A nanobody against a YqcC family protein

A phenylalanine on a loop of the target marks this site, with a proline and a glutamate just before it and helices and another loop nearby. The target is a YqcC family protein from Gammaproteobacteria, possibly a single domain of it, and the binder is a nanobody. All structures and binding outcomes here are computed, not measured.

Target sequence: MRRGVRLGELLLDLEAALRKAALWESQPPDPQALASTEPFCIDTLDFCQWLQFVFLPRMHEILDAGLPLPDKCAIAEMAEVHFAAVATSCDSVMQVLRRIDAVVAEKPGFPVRR

Starting nanobody: QVQLVESGGALVQPGGSLRLSCAASGFDVGIYLMRWYRQAPGKEREWVAGMMGFLGLYSYEDSVKGRFTISRDDARNTVYLQMNSLKPEDTAVYYCNVLKRREYWGQGTQVTVSS

Backbone model:
């Protein structure tokens, strides 16, 4: 199975994990929160909002447009800082984020599965 | 451990150009949020530009848009700030910043735009 297909499945798993943990919001943030004075809304969104409204849409755009996948990712490390700081934890969200980092870090090879 | 070392600050004339460098060690500049800040005498440190390279995301403070460009060289593990059309109000100490488990800062490099 190609990294892009597996990554696409993991992005769906991330959405499912966020929904199951009640961390998925039904409404987008106010446009002013998305027009942050710091890069990528890091100052106006909490981390789970950032995953939902910045990270996931950007990753889907990369996959849908056939853009080069990144070679490296540290999204799970960012999540660990967030969850430690706000005393919120969800093992399933963390597990999916770690798998995303791992798939992104894999070297291209000759996968025999689909 | 994590270290950031800025260089390239100089005295330049208004309208001139300058490229700052931030040499990083202890982490990969391509996978973390990298930022430039600046602090003019008597003022608070303000954000200038940010990059999350692995997502292809770049952002700039309004007063530098179109004049400043943040970029990176993965082979040298270095982040750059290309500054064009420099103005006296760009005079400041410029700091490189990374967000990992916490924020890490460089020591800064002085940019002076004299008129």
């Amino acid at each position: 199975m190609r990294r892009g297909v597996r990554l696409g499945e993991l992005l769906l798993d991330l959405e499912a994990a966020l929904r199951k943990a009640a961390l998925w919001e039904s409404q987008p943030p106010d446009p002013q929160a998305l027009a942050s004075t710091e890069p990528f809304c890091i100052d106006t969104l909490d981390f789970c909002q950032w995953l939902q409204f910045v990270f996931l849409p950007r990753m889907h755009e990369i996959l849908d447009a056939g853009l080069p996948l990144p070679d490296k990712c540290a999204i799970a490390e960012m999540a660990e800082v967030h969850f430690a700081a706000v005393a919120t934890s969800c093992d399933s969200v963390m597990q999916v984020l770690r798998r995303i980092d791992a798939v992104v870090a894999e070297k291209p090879g000759f996968p025999v599965r689909r | 451990q994590v270290q950031l070392v800025e260089s390239g600050g100089a005295l330049v004339q208004p309208g001139g150009s300058l490229r700052l460098s931030c040499a990083a060690s202890g982490f990969d500049v391509g996978i973390y949020l990298m930022r430039w800040y600046r602090q003019a005498p008597g003022k608070e440190r303000e954000w200038v530009a940010g990059m999350m390279g692995f997502l292809g995301l770049y952002s700039y403070e309004d007063s530098v848009k179109g004049r400043f460009t943040i970029s990176r060289d993965d082979a040298r593990n270095t982040v750059y700030l290309q500054m064009n059309s420099l103005k006296p109000e760009d005079t400041a100490v410029y700091y490189c910043n990374v967000l990992k488990r916490r924020e890490y800062w460089g020591q800064g490099t002085q940019v002076t735009v004299s008129s």

Residues are numbered sequentially along each chain, not by an antibody scheme. Every swap is in the binder, and each mutant is built on and compared with the best design so far.

What does G50F/F54I/Y58I do to the starting design? Predicted binding is reduced, and the swaps are dropped. Binder F54 in CDR2 had rested against target P70 and C73, while binder G50 and Y58 only grazed the loop carrying target F40. The mutant cannot be placed reliably, so its contacts offer no explanation.

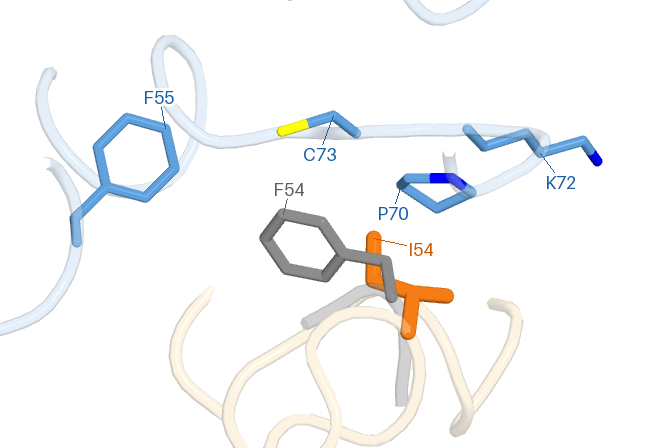
F54I near target F55, P70, K72 and C73, with the old side chain gray, the new one orange and target residues blue. Each close-up shows one of several predicted models, with close polar atoms joined by dashes; the text counts only contacts that most of the models share.

How does F54W/G56Q fare in CDR2? It outperforms the start in silico, and both swaps are kept. The larger tryptophan holds target P70 and C73 and also reaches F55 and I75. Binder G56 had only brushed target R58, whereas the glutamine hydrogen-bonds to it through its own backbone and also bonds to the backbone of target P68. Either the added nonpolar surface or the polar links could account for the gain.

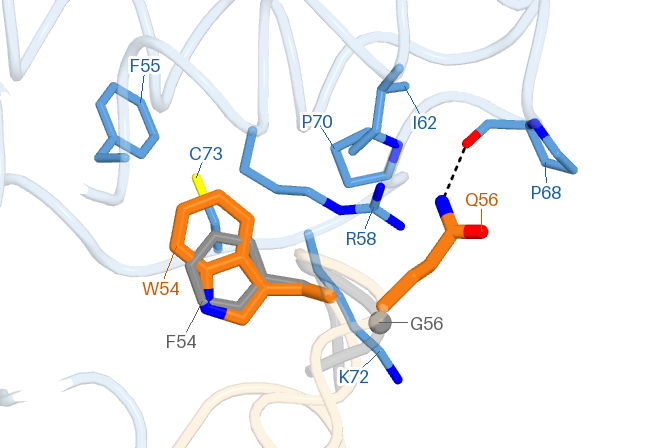
F54W/G56Q with target F55, R58, P68, P70 and C73.

What follows from I31A/W54F/R102G? Predicted binding is improved, and this becomes the best design so far. In CDR1, alanine keeps the isoleucine's contact with target K72 and C73 but gives up A74. The restored phenylalanine touches target F55 and C73, without P70 or I75, and binder position 102 in CDR3 has no lasting contact either way. Binder K100 gains a salt bridge to target E77, while binder D28 loses its bridge to target K72. Smaller side chains may let the loops settle better, though no single swap can be credited.

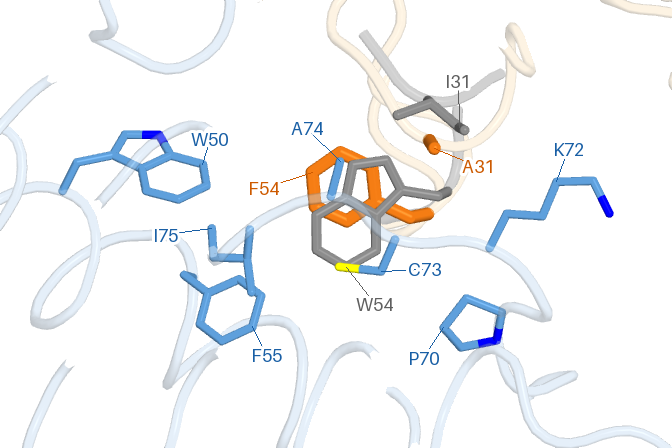
W54F/I31A with target F55, P70, K72, C73 and A74.

What about F54L/L57R? The pair is predicted to destabilize the complex greatly. Leucine at binder 54 still meets target F55 and C73 and adds M59 and P70. Arginine at 57 lies against target F40 and R58, as the leucine did, but brings a positive charge toward another arginine. That charge may be costly, as may the loss of the ring at 54.

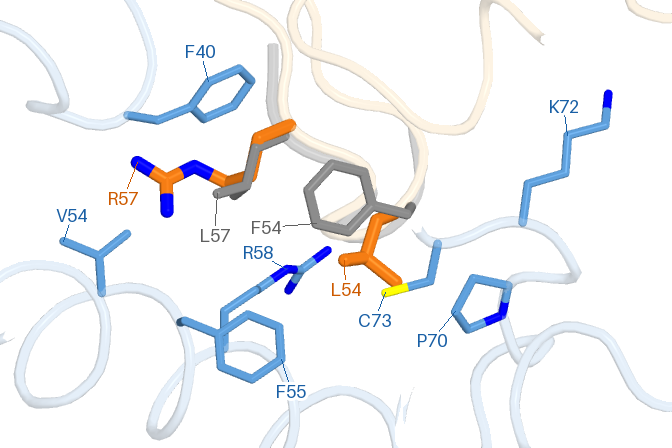
F54L/L57R with target F40, F55, R58, P70 and C73.

How does A31V/Y32S compare? It underperforms badly in silico. Valine adds target A74 to the alanine's contacts. Binder Y32 had lain against target A74 and E77 and hydrogen-bonded to E77, and the short serine keeps none of this. Binder R101 also loses its salt bridge to target E80. The missing tyrosine is a plausible cause, but so is added bulk at 31.

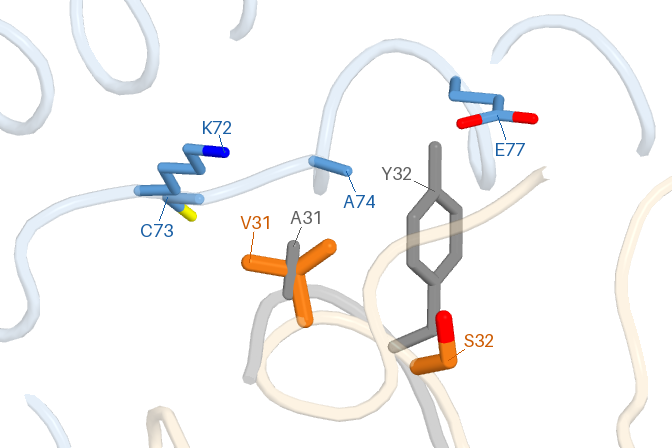
A31V/Y32S with target K72, C73, A74 and E77.

What happens in CDR1 with Y32D/L33M/R35I? Predicted binding is reduced. Aspartate only skims target A74 and M78 and lacks the tyrosine's hydrogen bond to E77. Methionine trades the leucine's hold on target P39 and F40 for W50, keeping I42. Isoleucine still touches target P39 but cannot replace the arginine's salt bridge to E38. The lost polar pairings may outweigh the new nonpolar contacts.

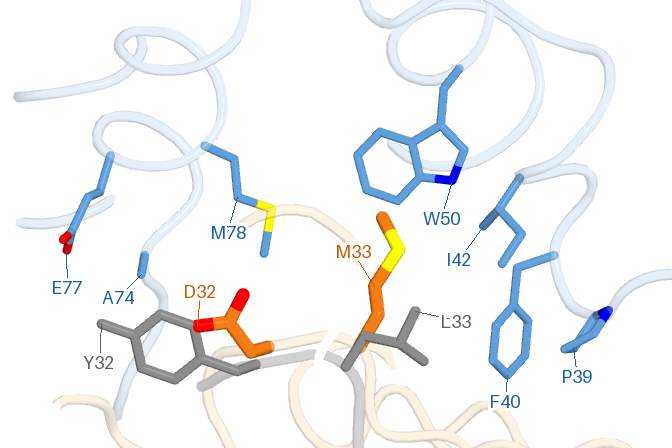
L33M/Y32D with target P39, F40, W50, A74 and E77.

What does G30E do on its own? It is predicted to stabilize the complex and is carried forward. The glycine had scarcely reached target K72. Glutamate lies along target P70 and K72 and hydrogen-bonds to the backbone of D71 and K72, and binder F54 regains target P70. This fit to the loop apparently outweighs the like charge of target D71 nearby.

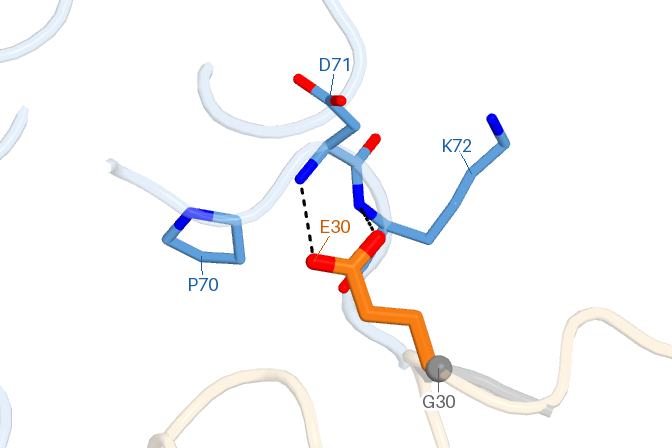
G30E with target P70, D71 and K72.

Where does E30Y/Y32N land? It falls far below the best design so far in silico. Tyrosine at 30 keeps target P70, K72 and the bond to the D71 backbone, but not the bond to the K72 backbone. Asparagine at 32 has no stable contact where the tyrosine held target A74 and E77, and binder F54 slips off target F55 and P70. CDR1 seems to loosen at both positions.

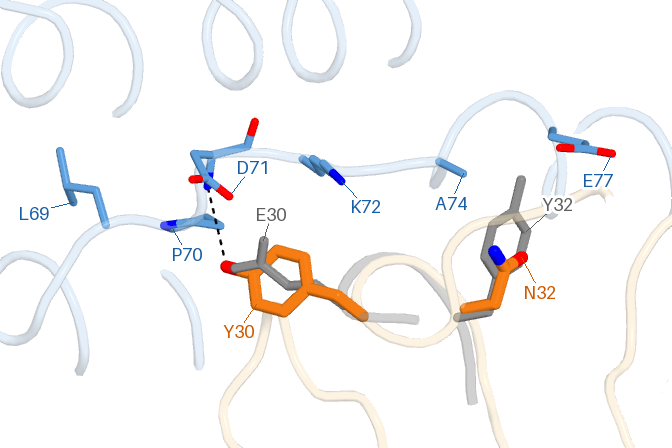
E30Y/Y32N with target P70, D71, K72, A74 and E77.

What is the effect of D28Q/L33R/R101L? Predicted binding is sharply reduced, and the position of the binder becomes uncertain. Binder D28 had touched target K72, binder L33 had covered target P39 and F40, and binder R101 had formed salt bridges with target E77 and E80. Placing charge on a nonpolar patch while removing it from an acidic one could explain the drop, but there are no dependable new contacts to check.

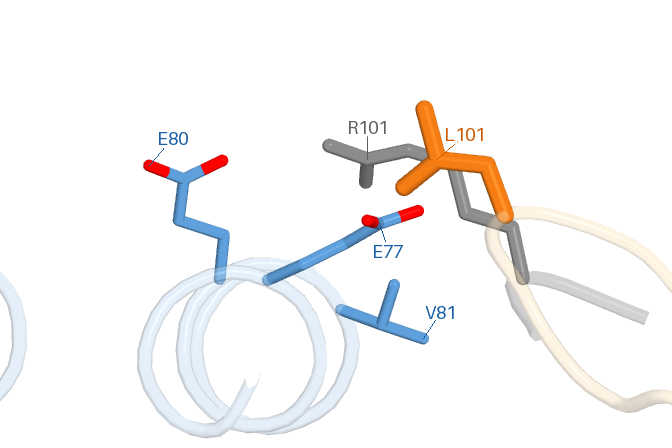
R101L with target E77, E80 and V81.

And F54G alone? It is predicted to destabilize the complex severely. The ring had sat against target F55, P70 and C73, whereas glycine only grazes P70. Binder E30 also loses target K72, and binder L55 loses target W50. The side chain at 54 thus appears both to fill a nonpolar space and to steady other contacts.

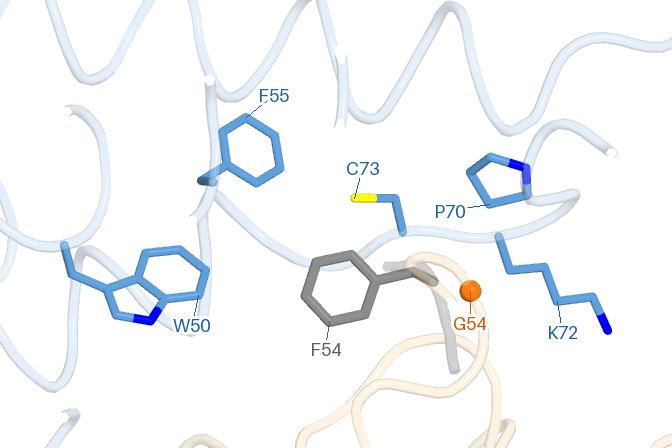
F54G with target W50, F55, P70 and C73.

How does D28S/E30S/Q56G perform? It underperforms by a wide margin in silico, with no trustworthy placement. The swaps shorten binder D28, which touched target K72, and binder E30 and Q56, which bonded to the target backbone at D71, K72 and P68. Losing those links is a reasonable guess at the cause.

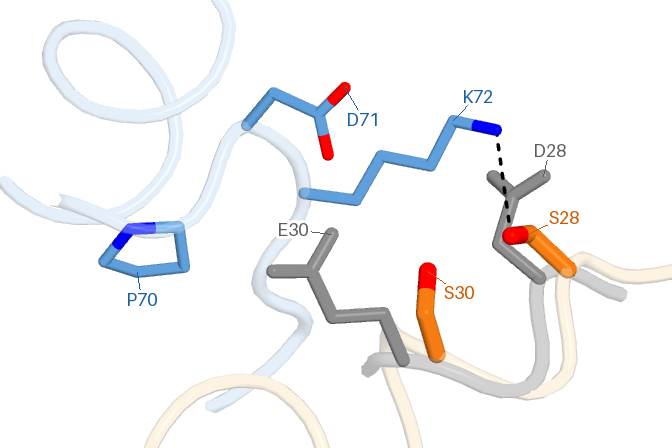
E30S/D28S with target P70, D71 and K72.

What comes of Y58S in CDR2? Predicted binding is reduced. Tyrosine and serine alike make only glancing contact with target F40, so the contacts do not explain the result.

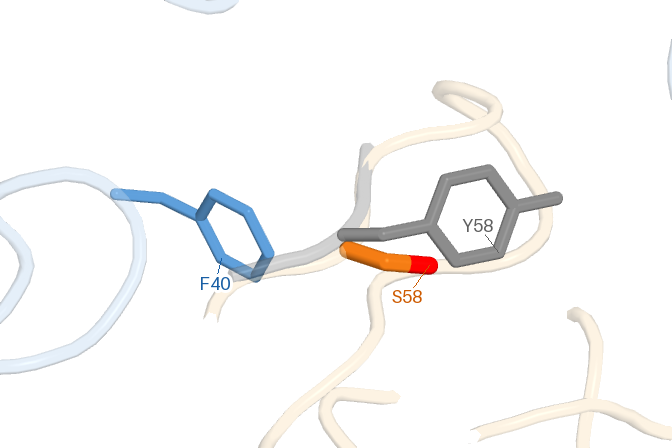
Y58S with target F40.

What does D28K/E30W/S59R bring? A large drop in predicted binding, with no reliable arrangement of the two proteins. Binder D28 and E30 had put acids beside target K72, and the small binder S59 had touched target F40. A lysine near K72 might be repelled, and the other replacements might be too bulky, but neither idea can be confirmed.

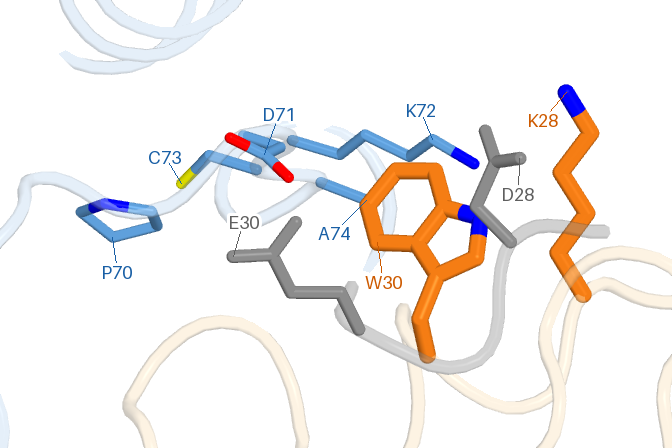
E30W/D28K with target P70, D71 and K72.

How about S59Q/R101K? Predicted binding is essentially unchanged, and the swaps are not kept. Glutamine retains target F40, adds P39 and hydrogen-bonds to the F40 backbone. Lysine still lies against target E77 and V81 but lacks the arginine's salt bridges to E77 and E80. A gain and a loss may cancel, or neither may matter much.

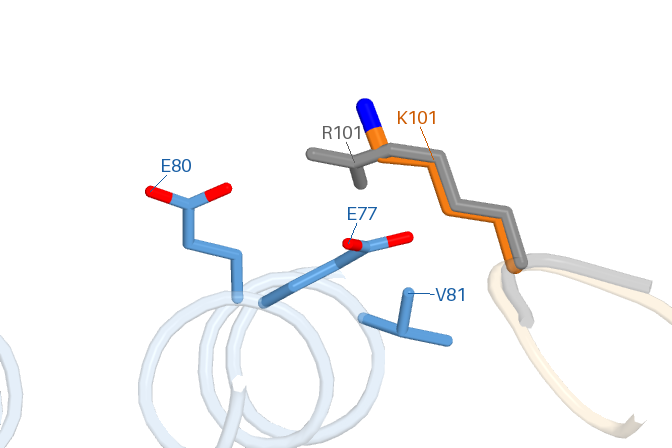
R101K with target E77, E80 and V81.

What does L57R do without a partner swap? It strongly underperforms in silico. Like the leucine, the arginine touches target F40 and R58, but its charge sits close to that of R58, and binder S59 loses target F40. Repulsion and a poorer fit are likely contributors. This swap could by itself explain the earlier F54L/L57R result, which leaves leucine at 54 an open question.

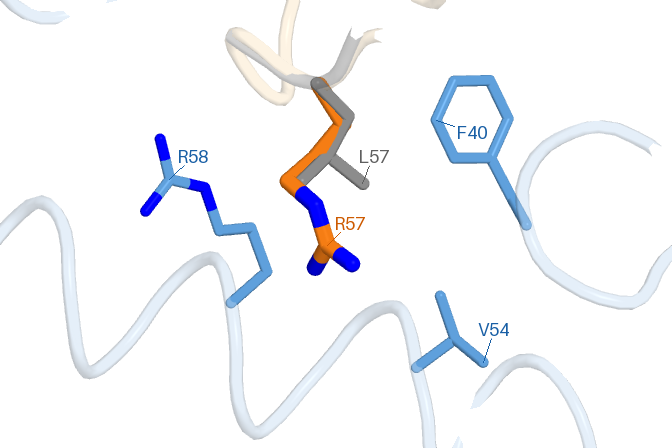
L57R with target F40, V54 and R58.

What if A31I restores the starting residue? Predicted binding is greatly reduced. Isoleucine touches target K72 and A74 where alanine touched K72 and C73. Neighboring binder E30 loses target P70 and its bond to the K72 backbone. A branched side chain probably keeps CDR1 from seating closely, which also fits the valine mutant.

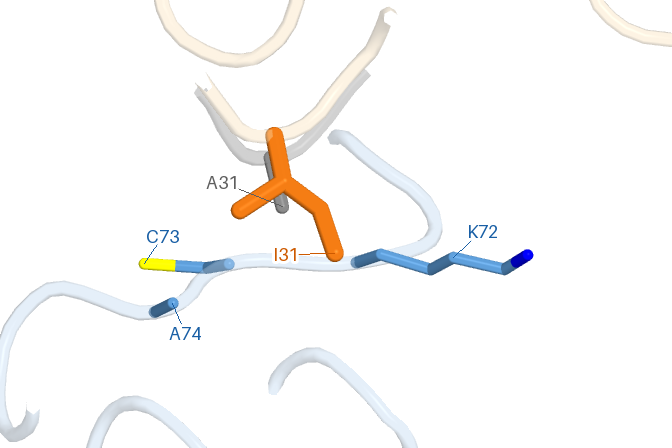
A31I with target K72, C73 and A74.

What does the charge reversal E30K do? It is predicted to destabilize the complex markedly. Lysine forms a salt bridge with target D71 and still touches K72, but it gives up P70 and the glutamate's backbone hydrogen bonds. Binder D28 also loses target K72. The fit to this loop's backbone seems to count for more than pairing with its aspartate.

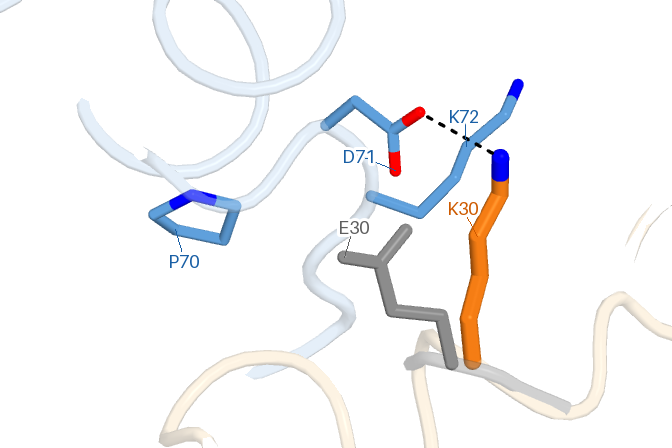
E30K with target P70, D71 and K72.

How does L57F fare? It trails far behind in silico. The ring keeps target F40 but exchanges R58 for V54. Binder A31 and R101 gain backbone hydrogen bonds to target A74 and E77 respectively, while binder E30 loses its bond to the target K72 backbone. Since arginine also fares poorly here, the space may suit leucine's size, with larger residues shifting the binder.

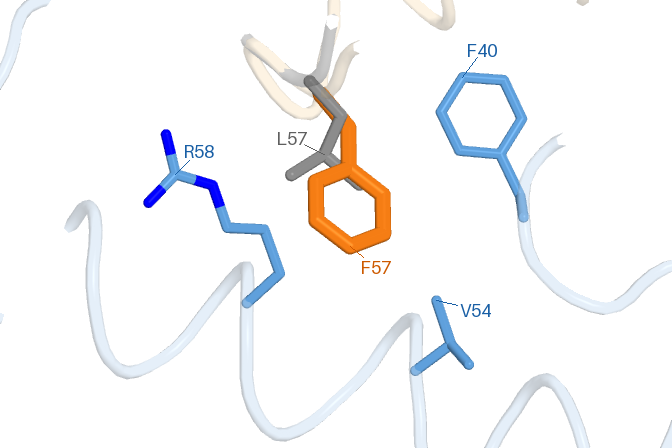
L57F with target F40, V54 and R58.

What results from L33I/R35D/R101I? Predicted binding is much reduced. Isoleucine at 33 keeps target F40 but loses P39, and aspartate at 35 hardly reaches P39, which the arginine had touched. Isoleucine at 101 still meets target E77 and V81 but cannot form salt bridges with E77 and E80. Both basic residues are removed from near target glutamates, which may contribute, though the effects cannot be separated.

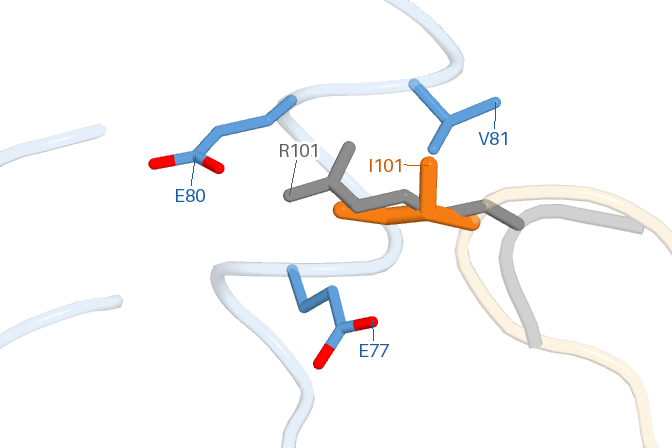
R101I with target E77, E80 and V81.

The best design overall is the one reached with G30E, and it differs from the start by G30E/I31A/G56Q/R102G. It far outperforms the start in silico, and its predicted interface is moderately confident.

Final nanobody: QVQLVESGGALVQPGGSLRLSCAASGFDVEAYLMRWYRQAPGKEREWVAGMMGFLQLYSYEDSVKGRFTISRDDARNTVYLQMNSLKPEDTAVYYCNVLKRGEYWGQGTQVTVSS

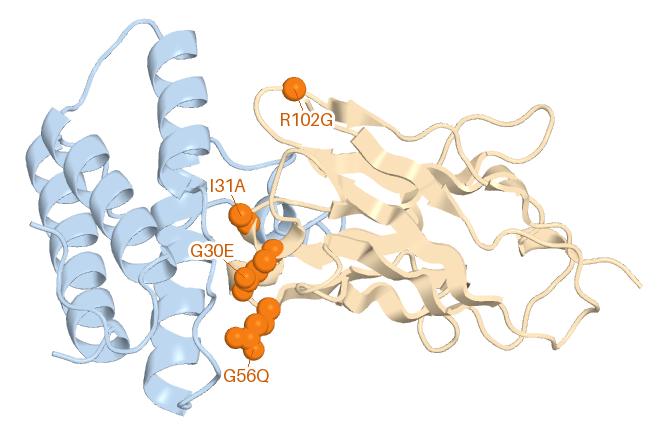
The final complex, with the target pale blue, the binder pale orange and side chains that differ from the start as orange spheres.

The predictions favor a binder that follows the target loop from P68 to A74 closely. The clearest preferences are glutamate at binder 30 to bond with that loop's backbone, a small alanine at 31, an aromatic side chain at 54 against target F55, P70 and C73, and leucine at 57 between target F40 and R58. Binder Y58 is also preferred to serine, for reasons the contacts do not show.

Support is less direct for binder Q56 at the target P68 backbone, Y32 at target A74 and E77, and L33 and R35 at the P39 and F40 loop, since these changed only in combination. The same holds for a basic residue at binder 101 facing target E77 and E80. Binder W47, M52, L55 and K100 also carry the modelled interface but were never swapped. The predictions argue against lysine at binder 30, branched bulk at 31, short polar residues at 32, glycine at 54, and arginine or phenylalanine at 57.